# Helix packing and strand pairing on a 3-oxoacyl-[acyl-carrier protein] reductase

A site that combines a helix with an open strand poses two chemical problems. The helix presents nonpolar side chains mixed with charged ones, to be matched in shape and polarity. The strand presents backbone groups whose hydrogen bonds depend on distance and direction. Here an 88-residue minibinder faced both on a 3-oxoacyl-[acyl-carrier protein] reductase from leotiomyceta, whose sequence as given may be only part of the enzyme.

Target sequence: MASLEGKVIAVTGAASGIGRAVARECASRNARLALADVQRKQLEEFAKELESEGTEVTATVVDVSDSDSVDRWIGATIDHYGRLDGAANIAGIEGDEKVFLITTRSL

Starting binder: GKKFPSGRVLDFAFPENSSPEELRETFREFLEQNKEFLDEEEAEKLLEEVFSKNLSLDELIAEFIIILLLTAFPKGKSPVIFYIRSKQ

Predicted structure:
Amino acid sequence: MASLEGKVIAVTGAASGIGRAVARECASRNARLALADVQRKQLEEFAKELESEGTEVTATVVDVSDSDSVDRWIGATIDHYGRLDGAANIAGIEGDEKVFLITTRSL
Amino acid sequence: GKKFPSGRVLDFAFPENSSPEELRETFREFLEQNKEFLDEEEAEKLLEEVFSKNLSLDELIAEFIIILLLTAFPKGKSPVIFYIRSKQ
């Protein structure tokens, strides 16, 4: 019932597990999505599934331990949608917690 | 150098191998600790609806994140950034 329409949500770890479930639920509430994962095939298949159901979605292969790759992904997301409203950082890097600082002001 | 803005950062961490009941308690504590950034009354209402469902652990955590998204956006202008971590 409650809607995320008009929101752009970035999700890491989006090809499986918790990240996939978060992305699917955001889509069902009409969010626009930027999905990232290292698993190219699974990520692309999931994105096509969501697109077929009417969701605006991008899919990018990103290793979240590579901060330059993350920065490029976030920049491209903002370039594509014109905004970024939220980010769910779910990609597992056990033992080394990575902190994304996502900013709309830097752009 | 790159600037790092102040966003609303919500760091939901839960014990590895938590049961659904333990996750519920952890999430309720998280809501209480962050109530100034959330519509807590609406979050509790949505949380009760989630527990009326028979959800897998991953689905339950995803519903918690959605509750945070839905109840945090009305409370501020900054992007909402979540870190979702299991702890060993």

All structures and effects on binding described here came from computation rather than measurement.

At the start, the binder's third helix lay against the target helix bearing Ile18, Ala21, Val22, Glu25 and Arg29, while its second strand paired with target Asp85, Ala87 and Asn89. Each trial made one mutation in the binder, always starting from the running best.

## The pairing strand

With Ser86 to Ile, the first trial, the binder was predicted to rank alongside the starting design. Serine, on the second strand, had no lasting partner, whereas isoleucine met target Phe100 and formed a backbone hydrogen bond with target Lys98. The binder also moved, gaining contacts through its helix but losing the backbone bonds of its Val80 and Phe82 to target Ala87, and of Val80 to target Asp85. Gains and losses may have cancelled, and the mutation was not kept.

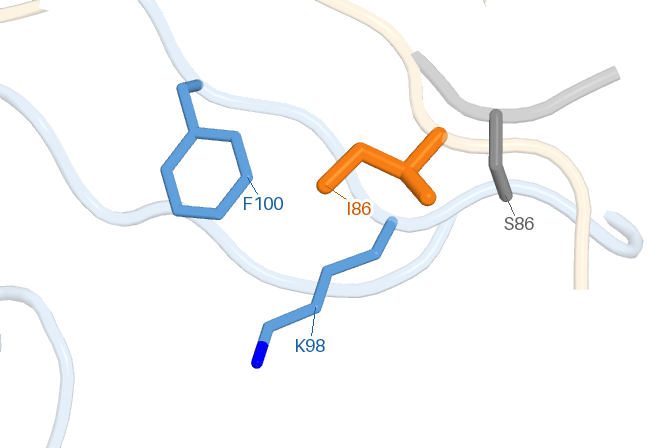
Ser86 to Ile with target Lys98 and Phe100, the old binder overlaid on the new pose, showing the old side chain in gray, the new one in orange and target residues in blue. In every panel, a dashed line is a polar contact in that particular model; some don't hold up in repeat predictions, and the text doesn't count them.

In the Ile84 to Val variant, the modelled association with the target was stronger, and this became the running best. Both residues made a backbone hydrogen bond with target Asn89 and rested against target Ile90. Valine is one carbon smaller and retains the beta branching that suits a strand, but the unchanged contacts did not explain the gain.

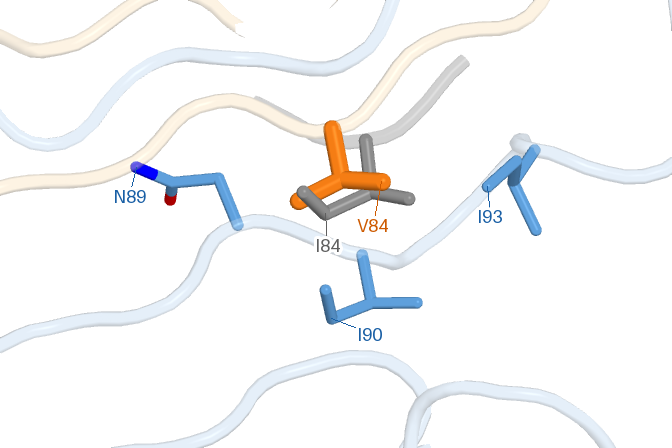
Ile84 to Val with target Asn89, Ile90 and Ile93.

## The helical face and its surroundings

The Ala62 to Glu variant was predicted to perform far worse than the running best and was discarded. Alanine, on the third helix, had fitted against target Ala21 and Val22. Glutamate lay against target Ile18 and Ala21, and in the displaced binder both Asp58 and Ile61 lost their hold on target Ile18. A snug nonpolar spot probably could not accommodate a longer side chain whose charge is costly to remove from water.

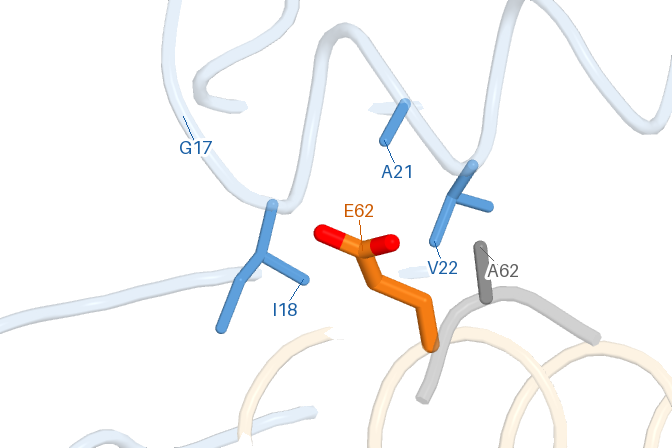
Ala62 to Glu with target Gly17, Ile18, Ala21 and Val22.

For Phe73 to Lys, the computed change in binding was a decrease, so phenylalanine stayed. Its ring, farther along the third helix, had lain among target Leu4, Lys7, Ile9 and Asp85. Lysine found no stable contact, even with the oppositely charged aspartate, and the binder changed position. A flexible, charged chain seemed a poor substitute for a broad nonpolar surface.

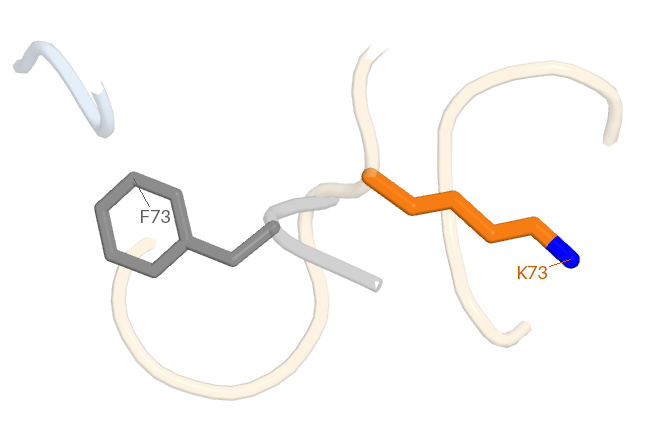
Phe73 to Lys, the old binder overlaid on the new pose, with no target residue near enough to draw.

Ile61 to Arg appeared severely detrimental to predicted binding and was rejected. Either side chain at this helical position reached target Ile18, but with arginine the binder settled differently: its Asp58 left target Gly17, and its Phe73 left target Leu4 and Lys7. A bulky charged group beside a hydrocarbon side chain may have unseated the helix along its length.

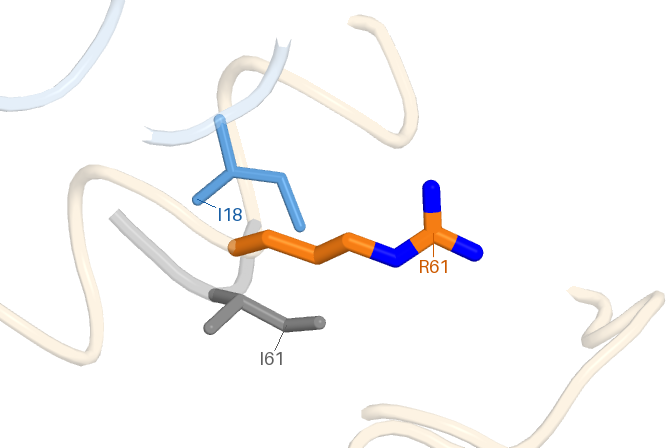
Ile61 to Arg with target Ile18.

With Pro5 to Val, the binder was expected to rank level with the running best, which was retained. Proline, in the N-terminal loop, had no regular partner, and valine only grazed target Ile102. So marginal a contact presumably buried too little surface to matter.

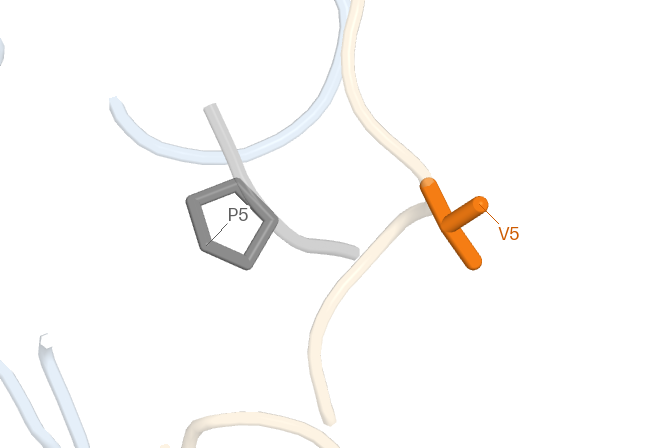
Pro5 to Val, the old binder overlaid on the new pose, with no target residue within drawing range.

In the Phe14 to Gln variant, the predicted association was weaker than in the running best, and the mutation was dropped. Phenylalanine, on the first strand, had only brushed target Ile18, and glutamine lost that touch. The binder also shifted, giving up contacts that included the backbone bond between its Val80 and target Ala87. The ring may have supported the binder's own fold, a role that its slight contact with the target would not reveal.

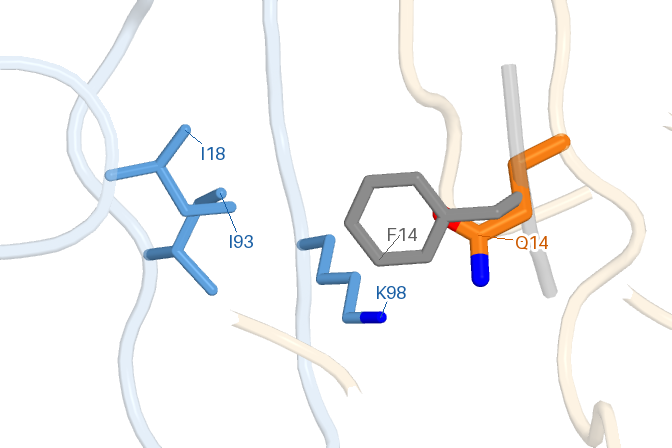
Phe14 to Gln with target Ile18, Ile93 and Lys98.

Against the target, the Ile66 to Glu variant was computed to perform far worse and was set aside. Isoleucine, on the third helix, had lain across target Glu25, Cys26 and Arg29. Glutamate formed a salt bridge with that arginine but also brought its negative charge close to target Glu25. The binder moved, gaining contacts with target Phe100 and Ile102 while its Phe73 left target Ile9 and its Val80 lost the backbone bond to target Asp85. Repulsion and the loss of nonpolar surface probably outweighed the new ion pair.

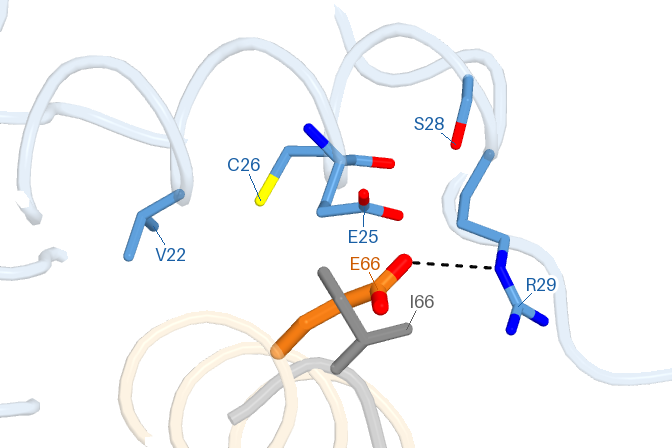
Ile66 to Glu with target Val22, Glu25, Cys26, Ser28 and Arg29.

## Side chains along the strand and helix

Tyr83 to Asn gave an increase in computed binding and was carried forward alongside Val84. In the running best, this second-strand tyrosine had leaned on target Asn89 and Leu101 and hydrogen bonded to the backbone of target Ile102. Asparagine preserved the Leu101 and Ile102 interactions and made a hydrogen bond to target Asn89. Binder Pro79 and Ile81 gained contacts with target Leu84 and Ile102, respectively, although binder Asp58 left target Gly17 and binder Phe82 lost a hydrogen bond to target Asn89. The compact amide may have matched its polar neighbour better while letting the strand settle closer.

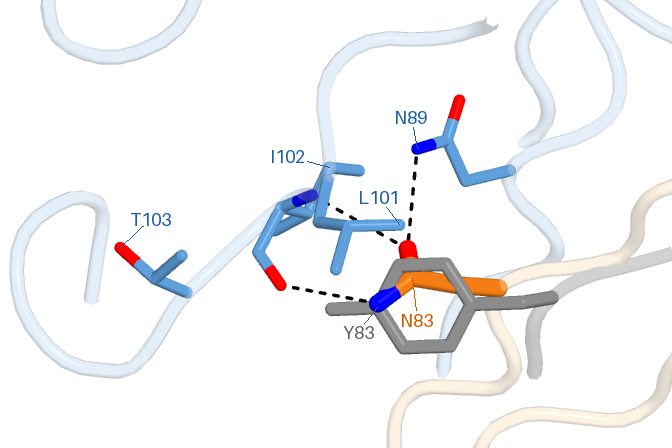
Tyr83 to Asn with target Asn89, Leu101, Ile102 and Thr103.

With Ile66 to His, the binder was predicted to rank below the new running best, and isoleucine remained. Histidine kept the contacts with target Glu25 and Arg29 and added target Cys26, which isoleucine no longer reached. Elsewhere, binder Leu69 gained target Ile9 and binder Pro79 lost target Leu107. These exchanges did not clearly explain the decline, but together with the glutamate trial the result suggested a preference for a nonpolar side chain here. The target's glutamate and arginine both have hydrocarbon stems against which such a group can rest.

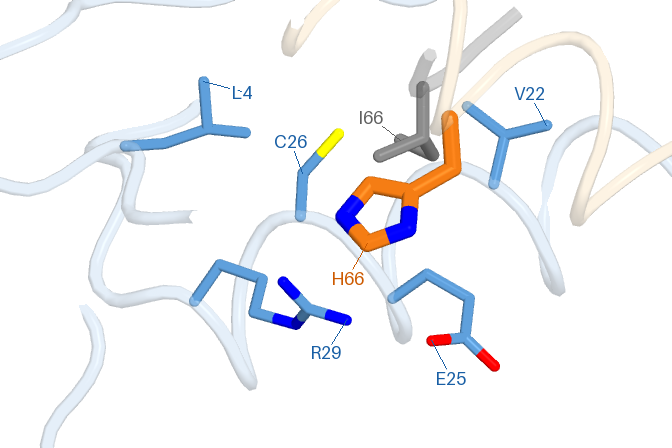
Ile66 to His with target Leu4, Val22, Glu25, Cys26 and Arg29.

In the Val80 to Tyr variant, modelled binding was weaker than in the running best, so valine was kept. The backbone bonds from this strand position to target Asp85 and Ala87 survived. Binder Phe4 and Leu69 picked up target Arg105 and Ile9, respectively, while the adjacent binder Pro79 parted from target Leu107. The large ring may have fitted poorly at the start of the strand, though the contacts left the cause uncertain.

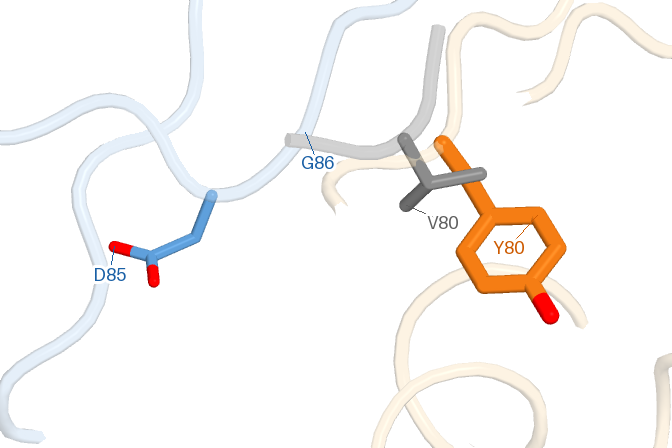
Val80 to Tyr with target Asp85 and Gly86.

The Phe82 to Ile variant was predicted to outperform the running best and replaced it. Backbone pairing with target Ala87 and Asn89 was unchanged. The differences lay elsewhere: binder Phe14, Asp58 and Phe73 gained contacts with target Ile18, Gly17 and Gly86, respectively, while binder Val84 lost target Ile93. A smaller, beta-branched residue plausibly favored the strand conformation and allowed the rest of the binder to seat more closely.

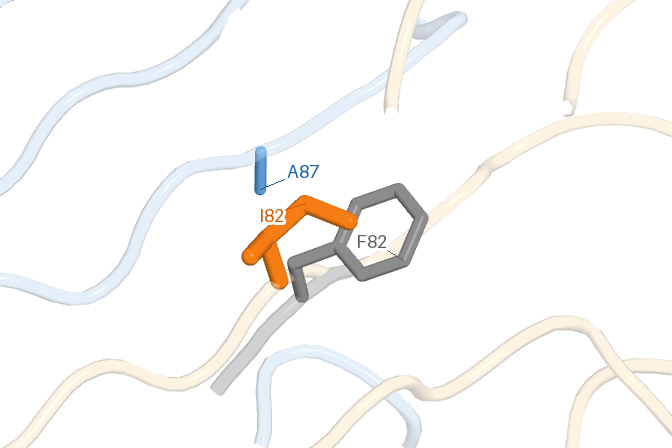
Phe82 to Ile with target Ala87.

## The N-terminal region and the rim

For Lys3 to His, computed binding showed essentially no change, and lysine was retained. Neither residue in this loop position engaged the target consistently. Binder Val84 regained target Ile93 and binder Ser86 formed a backbone bond with it, without evident benefit.

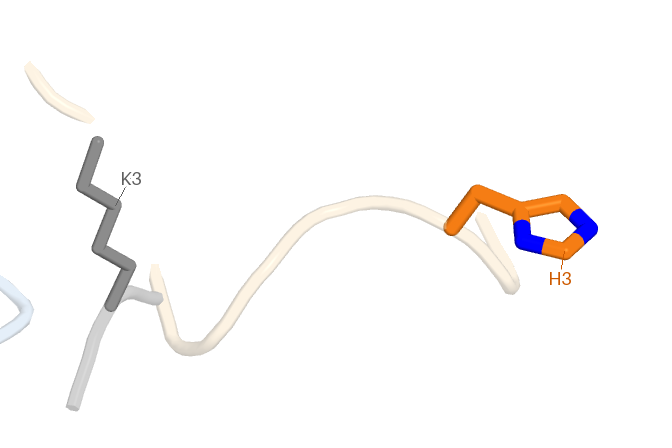
Lys3 to His, the old binder overlaid on the new pose, with no target residue close enough to show.

Lys2 to Asn appeared inconsequential for predicted binding and was not adopted. Lysine had skimmed target Arg105 and Ser106, whereas asparagine had no persistent partner. Those glancing contacts from the loop probably contributed little.

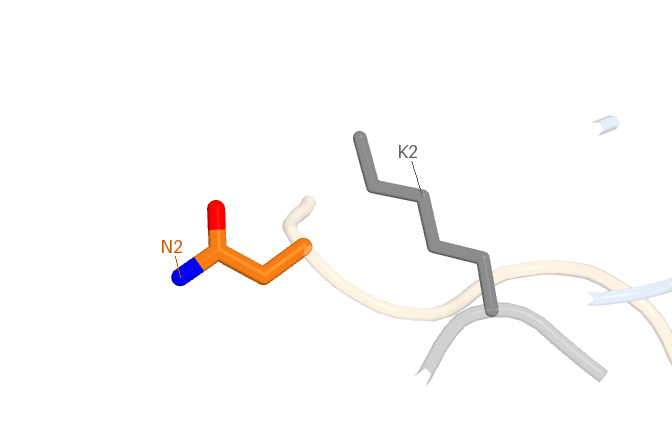
Lys2 to Asn, the old binder overlaid on the new pose, with no target residue near enough to appear.

With Glu63 to Asp, the binder was expected to rank alongside the running best, which stayed in place. Glutamate, on the third helix, had touched the like-charged target Glu25 and formed a salt bridge with target Arg29. The shorter aspartate lost both the touch and the bridge, though its charge remained near target Glu25. In such a mixed-charge setting, the salt bridge seemed to be worth little.

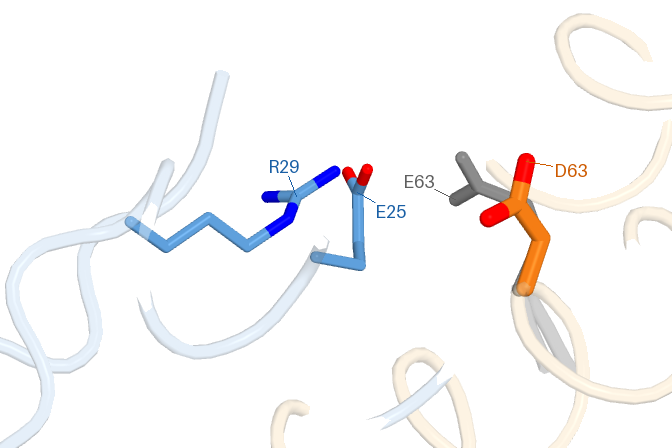
Glu63 to Asp with target Glu25 and Arg29.

In the Pro20 to Lys variant, the modelled association was about as strong as in the running best, and proline was kept. Neither residue at this position in the first helix held on to the target. Binder Asp58 lost its contact with target Gly17 at no apparent cost.

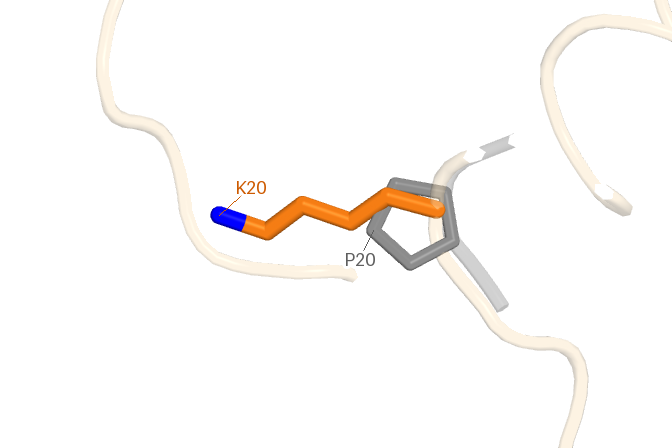
Pro20 to Lys, with no target residue close enough to draw.

The Ser86 to Leu variant was predicted to perform on par with the running best and was not carried forward. Serine by now hydrogen bonded to the backbone of target Ile93, and leucine exchanged that bond for nonpolar contact with the same residue. Among other changes, binder Leu70 reached target Arg29, binder Lys53 brought a positive charge near that arginine, and binder Phe14 left target Ile18. As with isoleucine earlier, a hydrophobic residue here seemed to redistribute contacts without net gain.

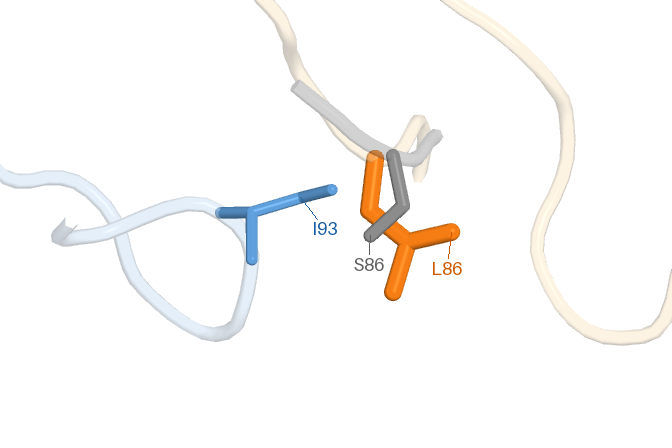
Ser86 to Leu with target Ile93.

## The whole interface

The best design overall combined Ile84 to Val, Tyr83 to Asn and Phe82 to Ile, at consecutive positions of the second strand. It ranked far above the start in predicted binding, and its interface was modelled with confidence.

Final binder: GKKFPSGRVLDFAFPENSSPEELRETFREFLEQNKEFLDEEEAEKLLEEVFSKNLSLDELIAEFIIILLLTAFPKGKSPVIINVRSKQ

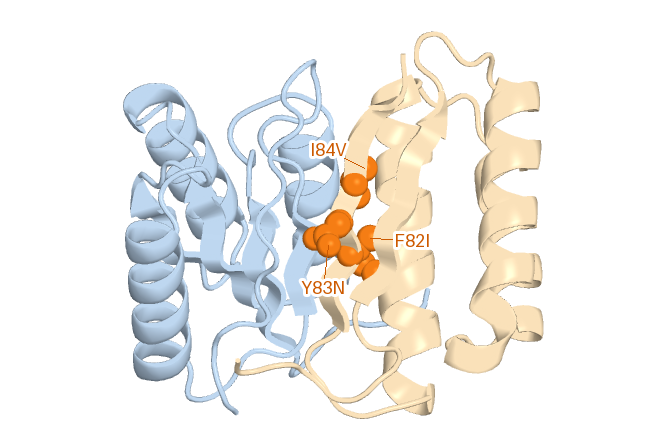
The final complex, with the target in pale blue, the binder in pale orange and the side chains that differ from the start as orange spheres.

Along the target's strand, the predictions favored backbone pairing from binder positions 80, 82 and 84 to target Asp85, Ala87 and Asn89. Compact, beta-branched side chains suited these positions: valine at 80 and 84 and isoleucine at 82. Between them, position 83 favored a small amide able to hydrogen bond to target Asn89. Aromatic rings fared worse at 80, 82 and 83.

On the binder's helical face, the predictions favored aliphatic side chains at 61 and 66, a small alanine at 62 against target Ala21 and Val22, and phenylalanine at 73 against target Leu4 and Ile9. They also favored keeping phenylalanine at 14 on the first strand. The mutations tried at binder positions 2, 3, 5, 20, 63 and 86 made little difference. The changes to avoid were polar or charged replacements of the nonpolar residues at 14, 61, 62, 66 and 73, above all a charge at 61, 62 or 66, even where the target offered a salt bridge.